# Substitutions in a minibinder against ribosomal protein bL17

The target is the bacterial large ribosomal subunit protein bL17.

Target sequence: MRHGVKTSKLQRNASHRRALLANQACSLILNGRITTTLAKAKALRPYVEKLITLAKRGDVHSRRLATATIHNTTAVKRLFDEIAPLCAERKGGYTRIVKLGQRLTDSALVAMIEIIDLPREAAEKEEAPATTEATA

Starting binder: GLYEQWARESARMPRSRDEFEYFIMYALDYYSMMDRAGASKAEYERLLRLFSERLDRYAPYFQ

Modelled complex:
């Protein structure tokens, strides 16, 4: 590539980091929510939202890019067939990050990231037990 | 603009798996930048179509 040796070095390291982000994106897509550090949640948010925006197009070329990005056909299928239609009327802001405070073991700031428009699947028998709500 | 920049920068065959993965991430990043800039439907289609064509050309070498 014309932009040179510096970008080649960056490309090596960035490829590994992107693989880790792709795995987290798959987990979020397949589970609807995940808990991680606040820093990781903030890094993950733009990648997942780009994928949702891409999936809302719904065409074959969009699906090819998404599949190439996250490497998990089950997650891509859910993204395009379930998540994107649920987000059809929303313009950006498809995810929410809720700060959960510090872990006792290493004081890392913990957060939950979730896809806002996905329904909760276990709501009936696990009714929200507390009126206490996570801080936004 | 953004399409021409991406098209030029990603025209060369990747030389490694890492470069191939970067080609993919670069396409998503440029799609996102075009979306934020309010690009037209035609501009999105140009990017995604060219991505698919180049993916077909490159992928057999990086299975």
């Amino acid at each position: 590539m014309r932009h040179g040796v510096k970008t080649s070095k960056l490309q090596r390291n960035a490829s590994h980091r992107r693989a880790l982000l792709a795995n987290q994106a798959c987990s979020l897509i397949l589970n609807g929510r995940i808990t991680t550090t606040l820093a990781k949640a903030k890094a993950l948010r733009p990648y997942v939202e780009k994928l949702i925006t891409l999936a809302k197009r719904g065409d074959v070329h969009s699906r090819r890019l998404a599949t190439a990005t996250i490497h998990n056909t089950t997650a891509v299928k859910r993204l395009f067939d379930e998540i994107a239609p649920l987000c059809a009327e929303r313009k950006g802001g498809y995810t929410r990050i809720v700060k959960l405070g510090q872990r006792l073991t290493d004081s890392a700031l913990v957060a939950m990231i979730e896809i806002i428009d996905l329904p909760r699947e276990a709501a009936e028998k696990e009714e929200a037990p507390a009126t206490t709500e996570a801080t936004a | 603009g953004l399409y021409e920049q991406w098209a030029r920068e990603s025209a060369r065959m990747p030389r490694s798996r890492d470069e191939f993965e970067y080609f993919i991430m670069y396409a998503l990043d440029y799609y996102s930048m075009m979306d934020r800039a309010g690009a037209s439907k035609a501009e999105y289609e140009r990017l995604l179509r060219l991505f698919s064509e180049r993916l077909d050309r490159y992928a057999p070498y990086f299975q």

All structures and binding outcomes here are computed predictions, not measurements.

## Helix 1 and the contacts around target K50 and L65

Step 1 is S10→N in binder helix 1, where the serine makes no consistent contact with the target. The variant ranks far worse than the start, which remains the working design. It cannot be placed on the target with confidence, and the contacts do not explain why.

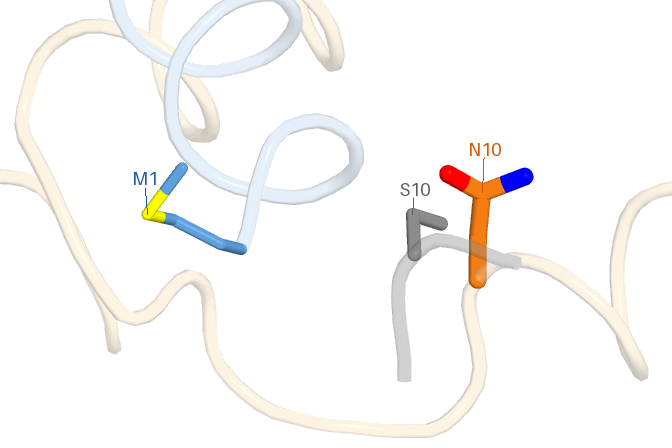
S10→N near target M1, with the old side chain in gray, the new one in orange and the target in blue. Each close-up shows one of several predicted models, with close polar atoms joined by dashes; the text follows the consensus of the predictions, so the two can differ.

Step 2 combines A27→V and D29→W in helix 2. A27 rests against target L65, and D29 forms a salt bridge with target K50. The predicted effect is strongly negative. V27 still meets L65, but W29 only grazes the lysine. Losing the charge pair is a likely cost, though the bulkier valine could contribute.

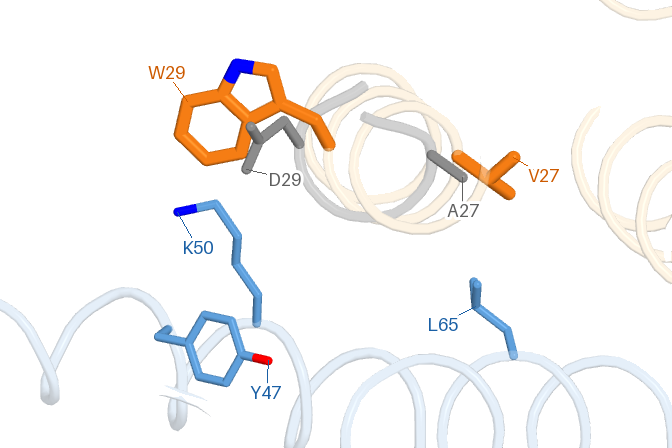
A27→V and D29→W with target Y47, K50 and L65.

Step 3, F51→H, changes a helix 3 residue that lies against target L65. It comes out far behind in the prediction, with no reliable binding pose. Histidine keeps a ring but is much more polar, which probably suits the leucine surface poorly.

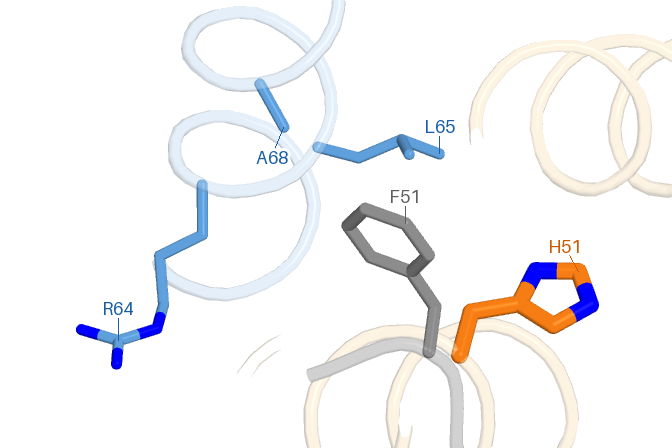
F51→H with target R64, L65 and A68.

Step 4 pairs Y44→L with S52→F in helix 3. Y44 just brushes target R57, while S52 sits against target H61 and R64, hydrogen bonding to the histidine and making a backbone hydrogen bond with the arginine. The pair is far inferior by the score, and the model finds no convincing placement. Phenylalanine may be too large for the serine's site, but this step cannot separate the substitutions.

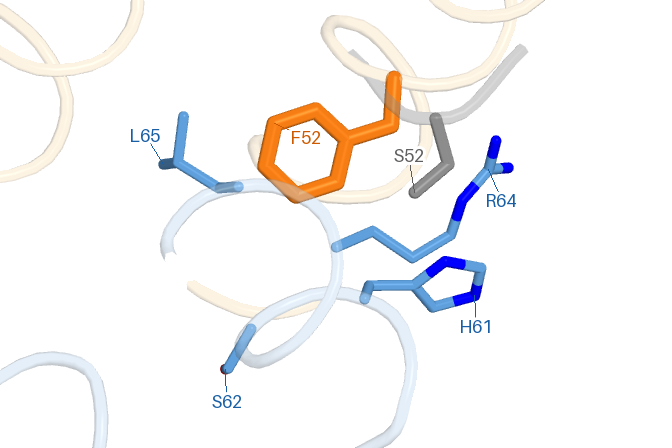
S52→F with target H61, S62, R64 and L65, the variant overlaid on the earlier design's pose.

Step 5 makes F51→I and L55→Y, replacing the ring against target L65 and a helix 3 leucine that scarcely reaches target R64. This ranks far worse. I51 keeps the L65 contact and Y55 meets target A68, so the contacts show no obvious defect. The branched isoleucine or the larger tyrosine may fit less well.

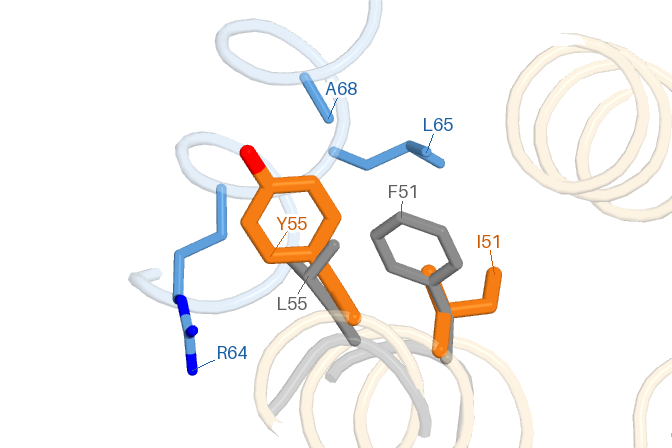
F51→I and L55→Y with target R64, L65 and A68.

## The beginning of helix 2

Step 6 introduces D18→E and I24→K. D18 hydrogen bonds to target S15, and I24 covers target A68 and T69. The combination is expected to hurt. E18 loses the hydrogen bond, while K24 stays against A68 and bonds to its backbone but gives up T69. Either loss could outweigh the new packing of binder F51 and L55 against target A68.

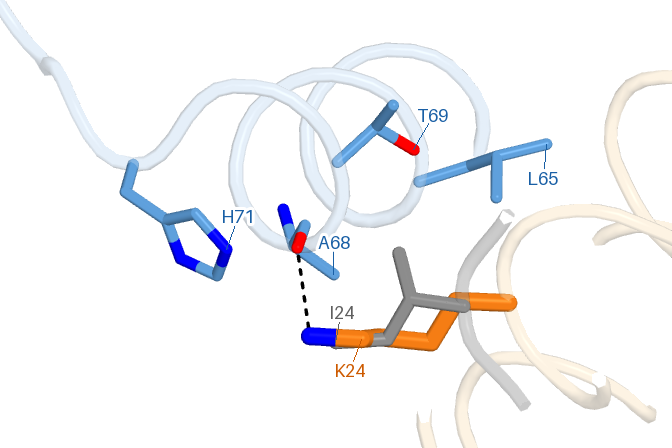
I24→K with target L65, A68, T69 and H71.

Step 7, E19→R, reverses the charge of a residue that only skims target Q11. It falls far behind in the prediction. R19 finds no steady partner and the binder shifts, gaining some contacts but pulling its D18, L48 and F51 away from target S15, R57 and L65, respectively. Added positive charge plausibly sits badly near this basic surface.

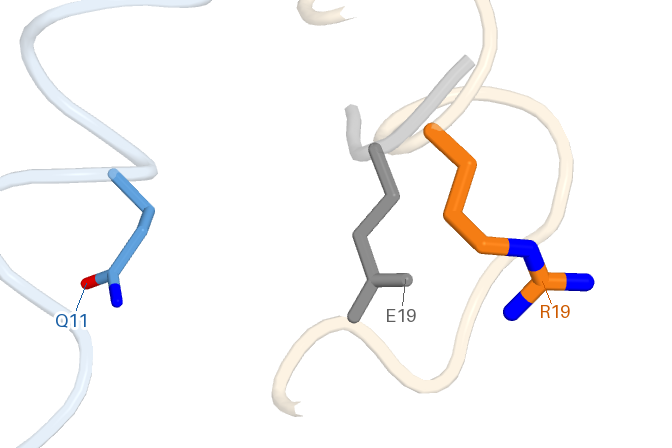
E19→R with target Q11.

## The target's R57 to R64 stretch and the binder's periphery

Step 8 is E45→Q in helix 3, where the glutamate forms a salt bridge with target R57. The predicted effect is positive, and this variant becomes the working design. Q45 hydrogen bonds to D59 in a target loop, and binder Y44 now packs and hydrogen bonds with target R57, although binder L48 loses its contact there. A likely explanation is that the neutral amide avoids repulsion from D59 while the arginine finds another partner.

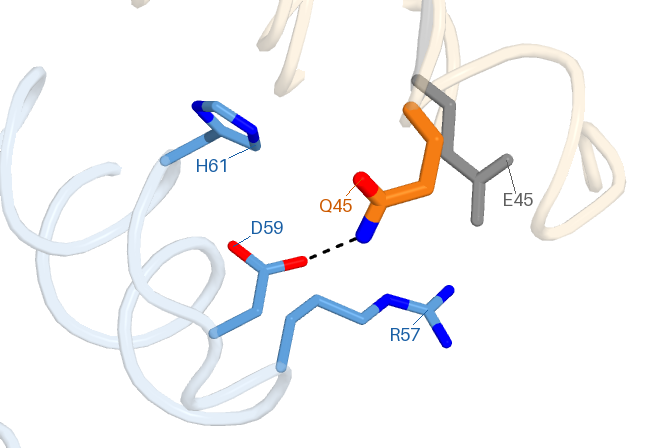
E45→Q with target R57, D59 and H61.

Step 9 tries Q5→E at a helix 1 position with no lasting target contact. It ranks about level with the working design and is not kept. The glutamate finds no partner either, which probably explains the indifference.

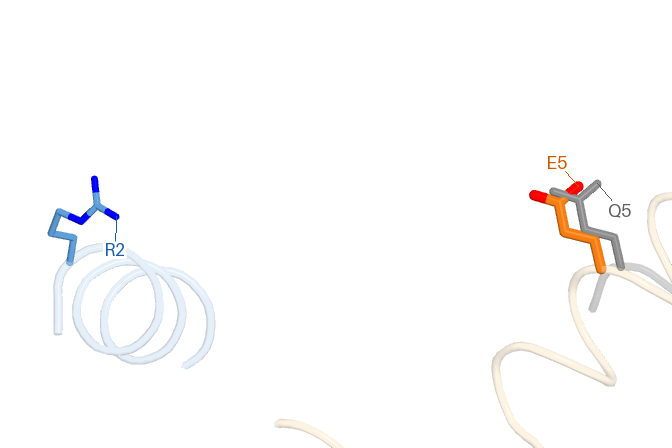
Q5→E with target R2.

Step 10, D56→E, lengthens the helix 3 acid that pairs with target R64. The result is inferior by the score. The salt bridge survives, but binder S52 no longer packs against that arginine. The extra methylene may hold the arginine in a less useful position, so reach seems to matter along with charge.

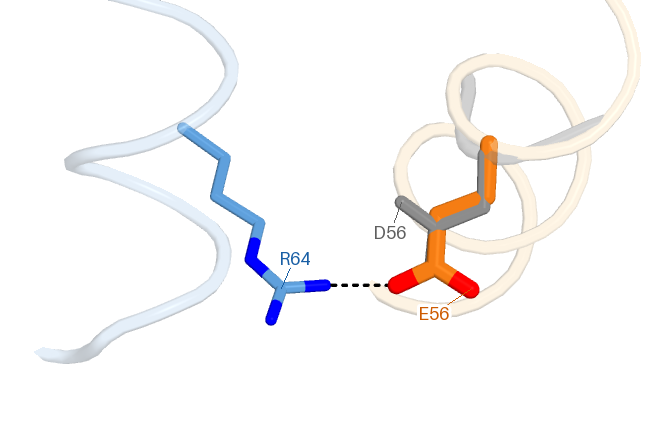
D56→E with target R64.

Step 11 combines Q5→N, away from the interface, with R49→K in helix 3, where the arginine leans on target H61. The prediction is essentially unchanged, and neither substitution is retained. K49 keeps the histidine contact and binder S52 regains its packing there, suggesting that either long basic side chain can serve.

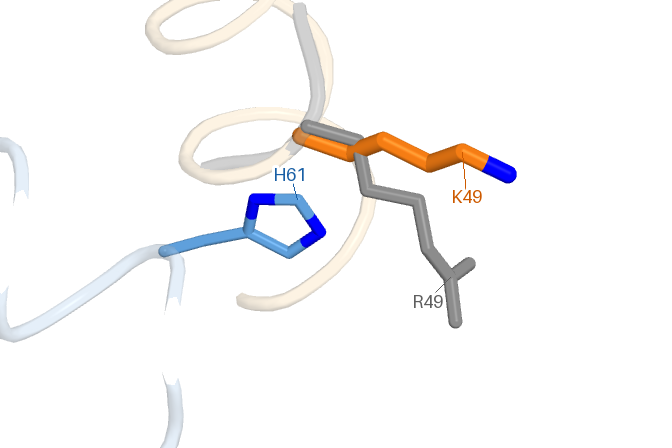
R49→K with target H61.

## Helix 2 opposite target R18

Step 12 is E21→Q, at a residue in glancing contact with target S15, R18 and H71. The predicted effect is neutral, so E21 stays. Q21 still brushes R18 and H71. Binder Q45 loses its hydrogen bond to target D59 at no evident cost, which suggests that this bond alone does not explain step 8.

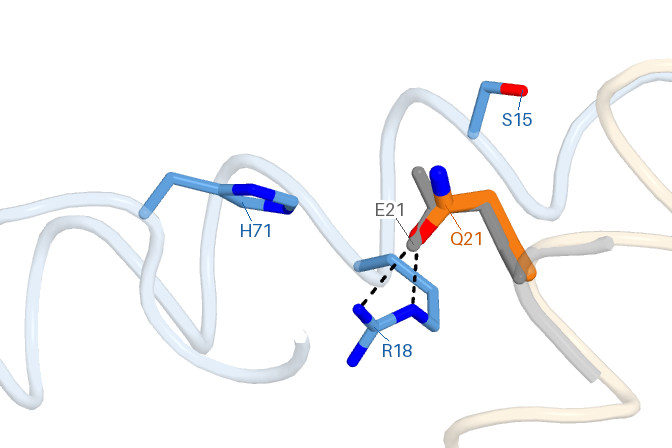
E21→Q with target S15, R18 and H71.

Step 13 makes Y22→D and Y26→N. Y22 lies against target Q11, while Y26 has no regular partner on the target. The pair comes out ahead in the prediction, and both join Q45 in the working design. D22 forms a salt bridge with target R18, binder M25 settles against target Y47, and N26 remains out of contact. The new charge pair is an appealing explanation, but neither substitution is tested alone.

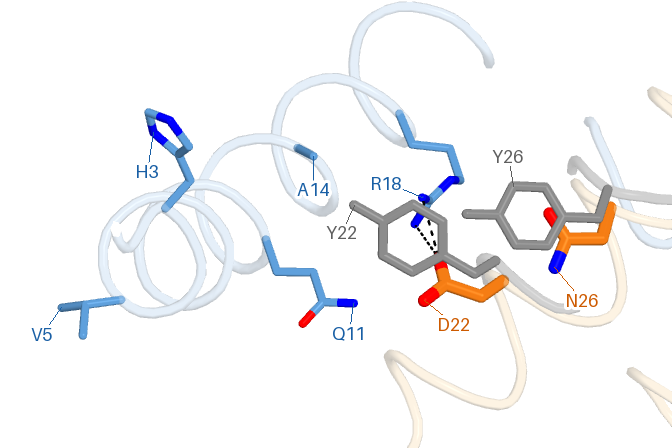
Y22→D and Y26→N with target H3, V5, Q11, A14 and R18.

## Along helix 3, and position 5 in helix 1

Step 14 joins S52→Q with L55→Y. The serine hydrogen bonds to target H61 and nestles against both it and target R64, which L55 only grazes. This ranks worse. Q52 keeps the arginine contact but loses the histidine, and Y55 again reaches target A68. Losing H61 may be the cost, although Y55 also appears in the unfavorable step 5.

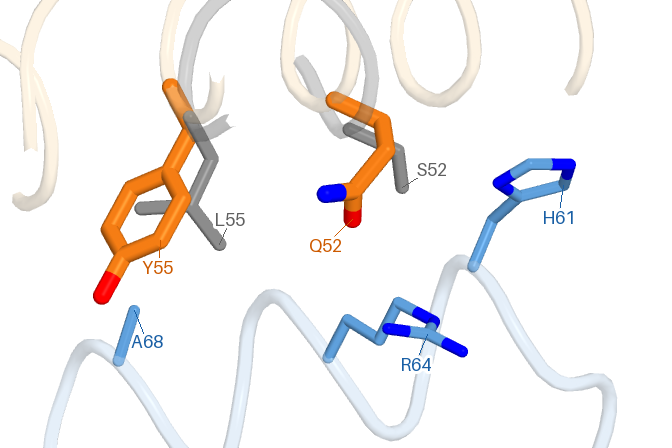
S52→Q and L55→Y with target H61, R64 and A68.

Step 15 repeats Q5→E in the current working design, where Q5 still has no steady target contact. The two are about equal by the score, and glutamine stays. E5 also remains clear of the target, consistent with a tolerant position outside the interface.

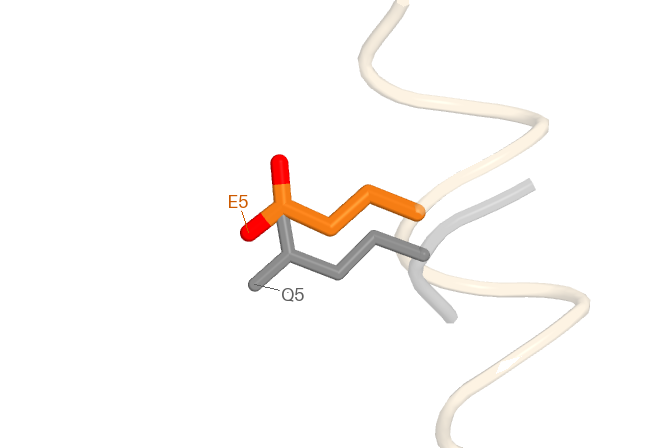
Q5→E, with no target residue near enough to draw.

Step 16 makes S52→H alone, replacing the serine that contacts target H61 and R64. It is expected to hurt badly. H52 packs and hydrogen bonds with R64 but loses H61 altogether. Together with the phenylalanine and glutamine variants, this suggests that the site needs a small side chain able to bond to the target histidine.

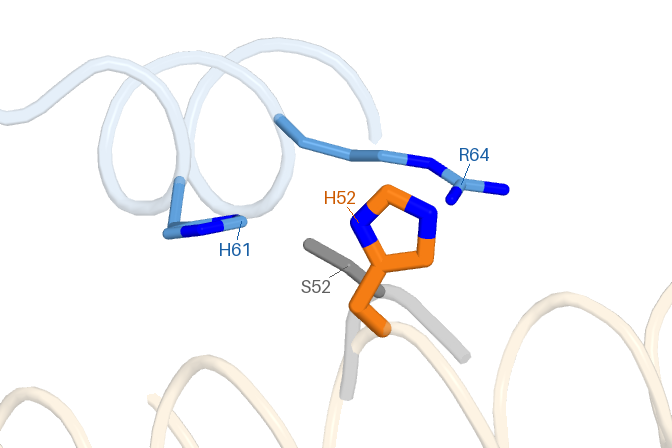
S52→H with target H61 and R64.

Step 17 makes Y44→L alone, removing a tyrosine that now packs and hydrogen bonds with target R57. The variant is superior by the score and is carried forward. L44 hardly reaches the arginine, but binder K41 gains a backbone hydrogen bond with it, and binder Q45 bonds to both target R57 and D59. In exchange, binder Y31 loses a hydrogen bond and binder D35 a salt bridge to R57.

The smaller side chain may let the arginine settle among better-placed partners. The result also points to S52→F as the likelier problem in step 4, though the surrounding sequence differs.

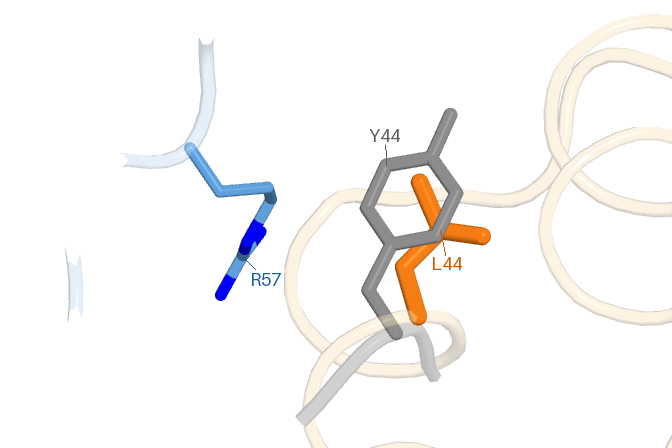
Y44→L with target R57.

## The whole interface

The best design overall carries Y22→D, Y26→N, Y44→L and E45→Q. It ranks far better than the start, and its interface is predicted with confidence.

Final binder: GLYEQWARESARMPRSRDEFEDFIMNALDYYSMMDRAGASKAELQRLLRLFSERLDRYAPYFQ

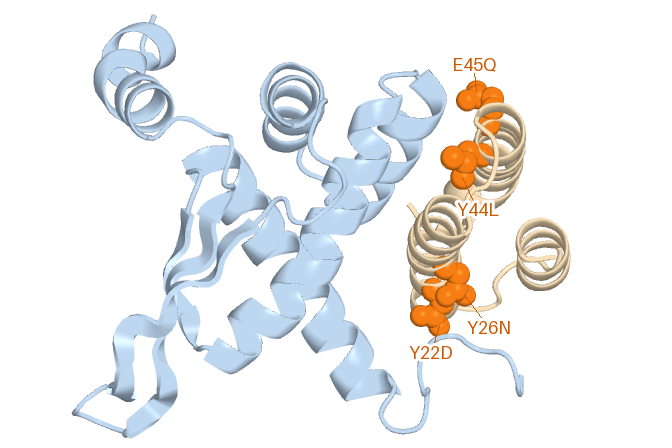
The final complex, with the target in pale blue, the binder in pale orange and the side chains that differ from the start as orange spheres.

The predictions favor a hydrophobic center laid across the target's helices. Binder I24 covers target A68 and T69, and binder A27 and F51 meet target L65. Binder L28 lies against target K50, L51 and L54, binder L48 against target L54 and S62, and binder M25 against target Y47. Phenylalanine is preferred at position 51 among the variants tried.

Around that center, they favor acids facing basic residues: binder D22, D29 and D56 pair with target R18, K50 and R64, respectively, with aspartate preferred over glutamate at 56. Where target R57 lies near the acidic D59, the preference is instead for neutral glutamine at binder position 45, accompanied by leucine at 44. Position 52 is best kept as a small, hydrogen-bonding serine beside target H61.

The predictions argue against enlarging binder residue 52, or placing histidine at 51, arginine at 19 or asparagine at 10. Tryptophan at 29, lysine at 24 and tyrosine at 55 are also suspect, though each appears only alongside another substitution. Conservative changes at binder positions 5, 21 and 49 are expected to make little difference.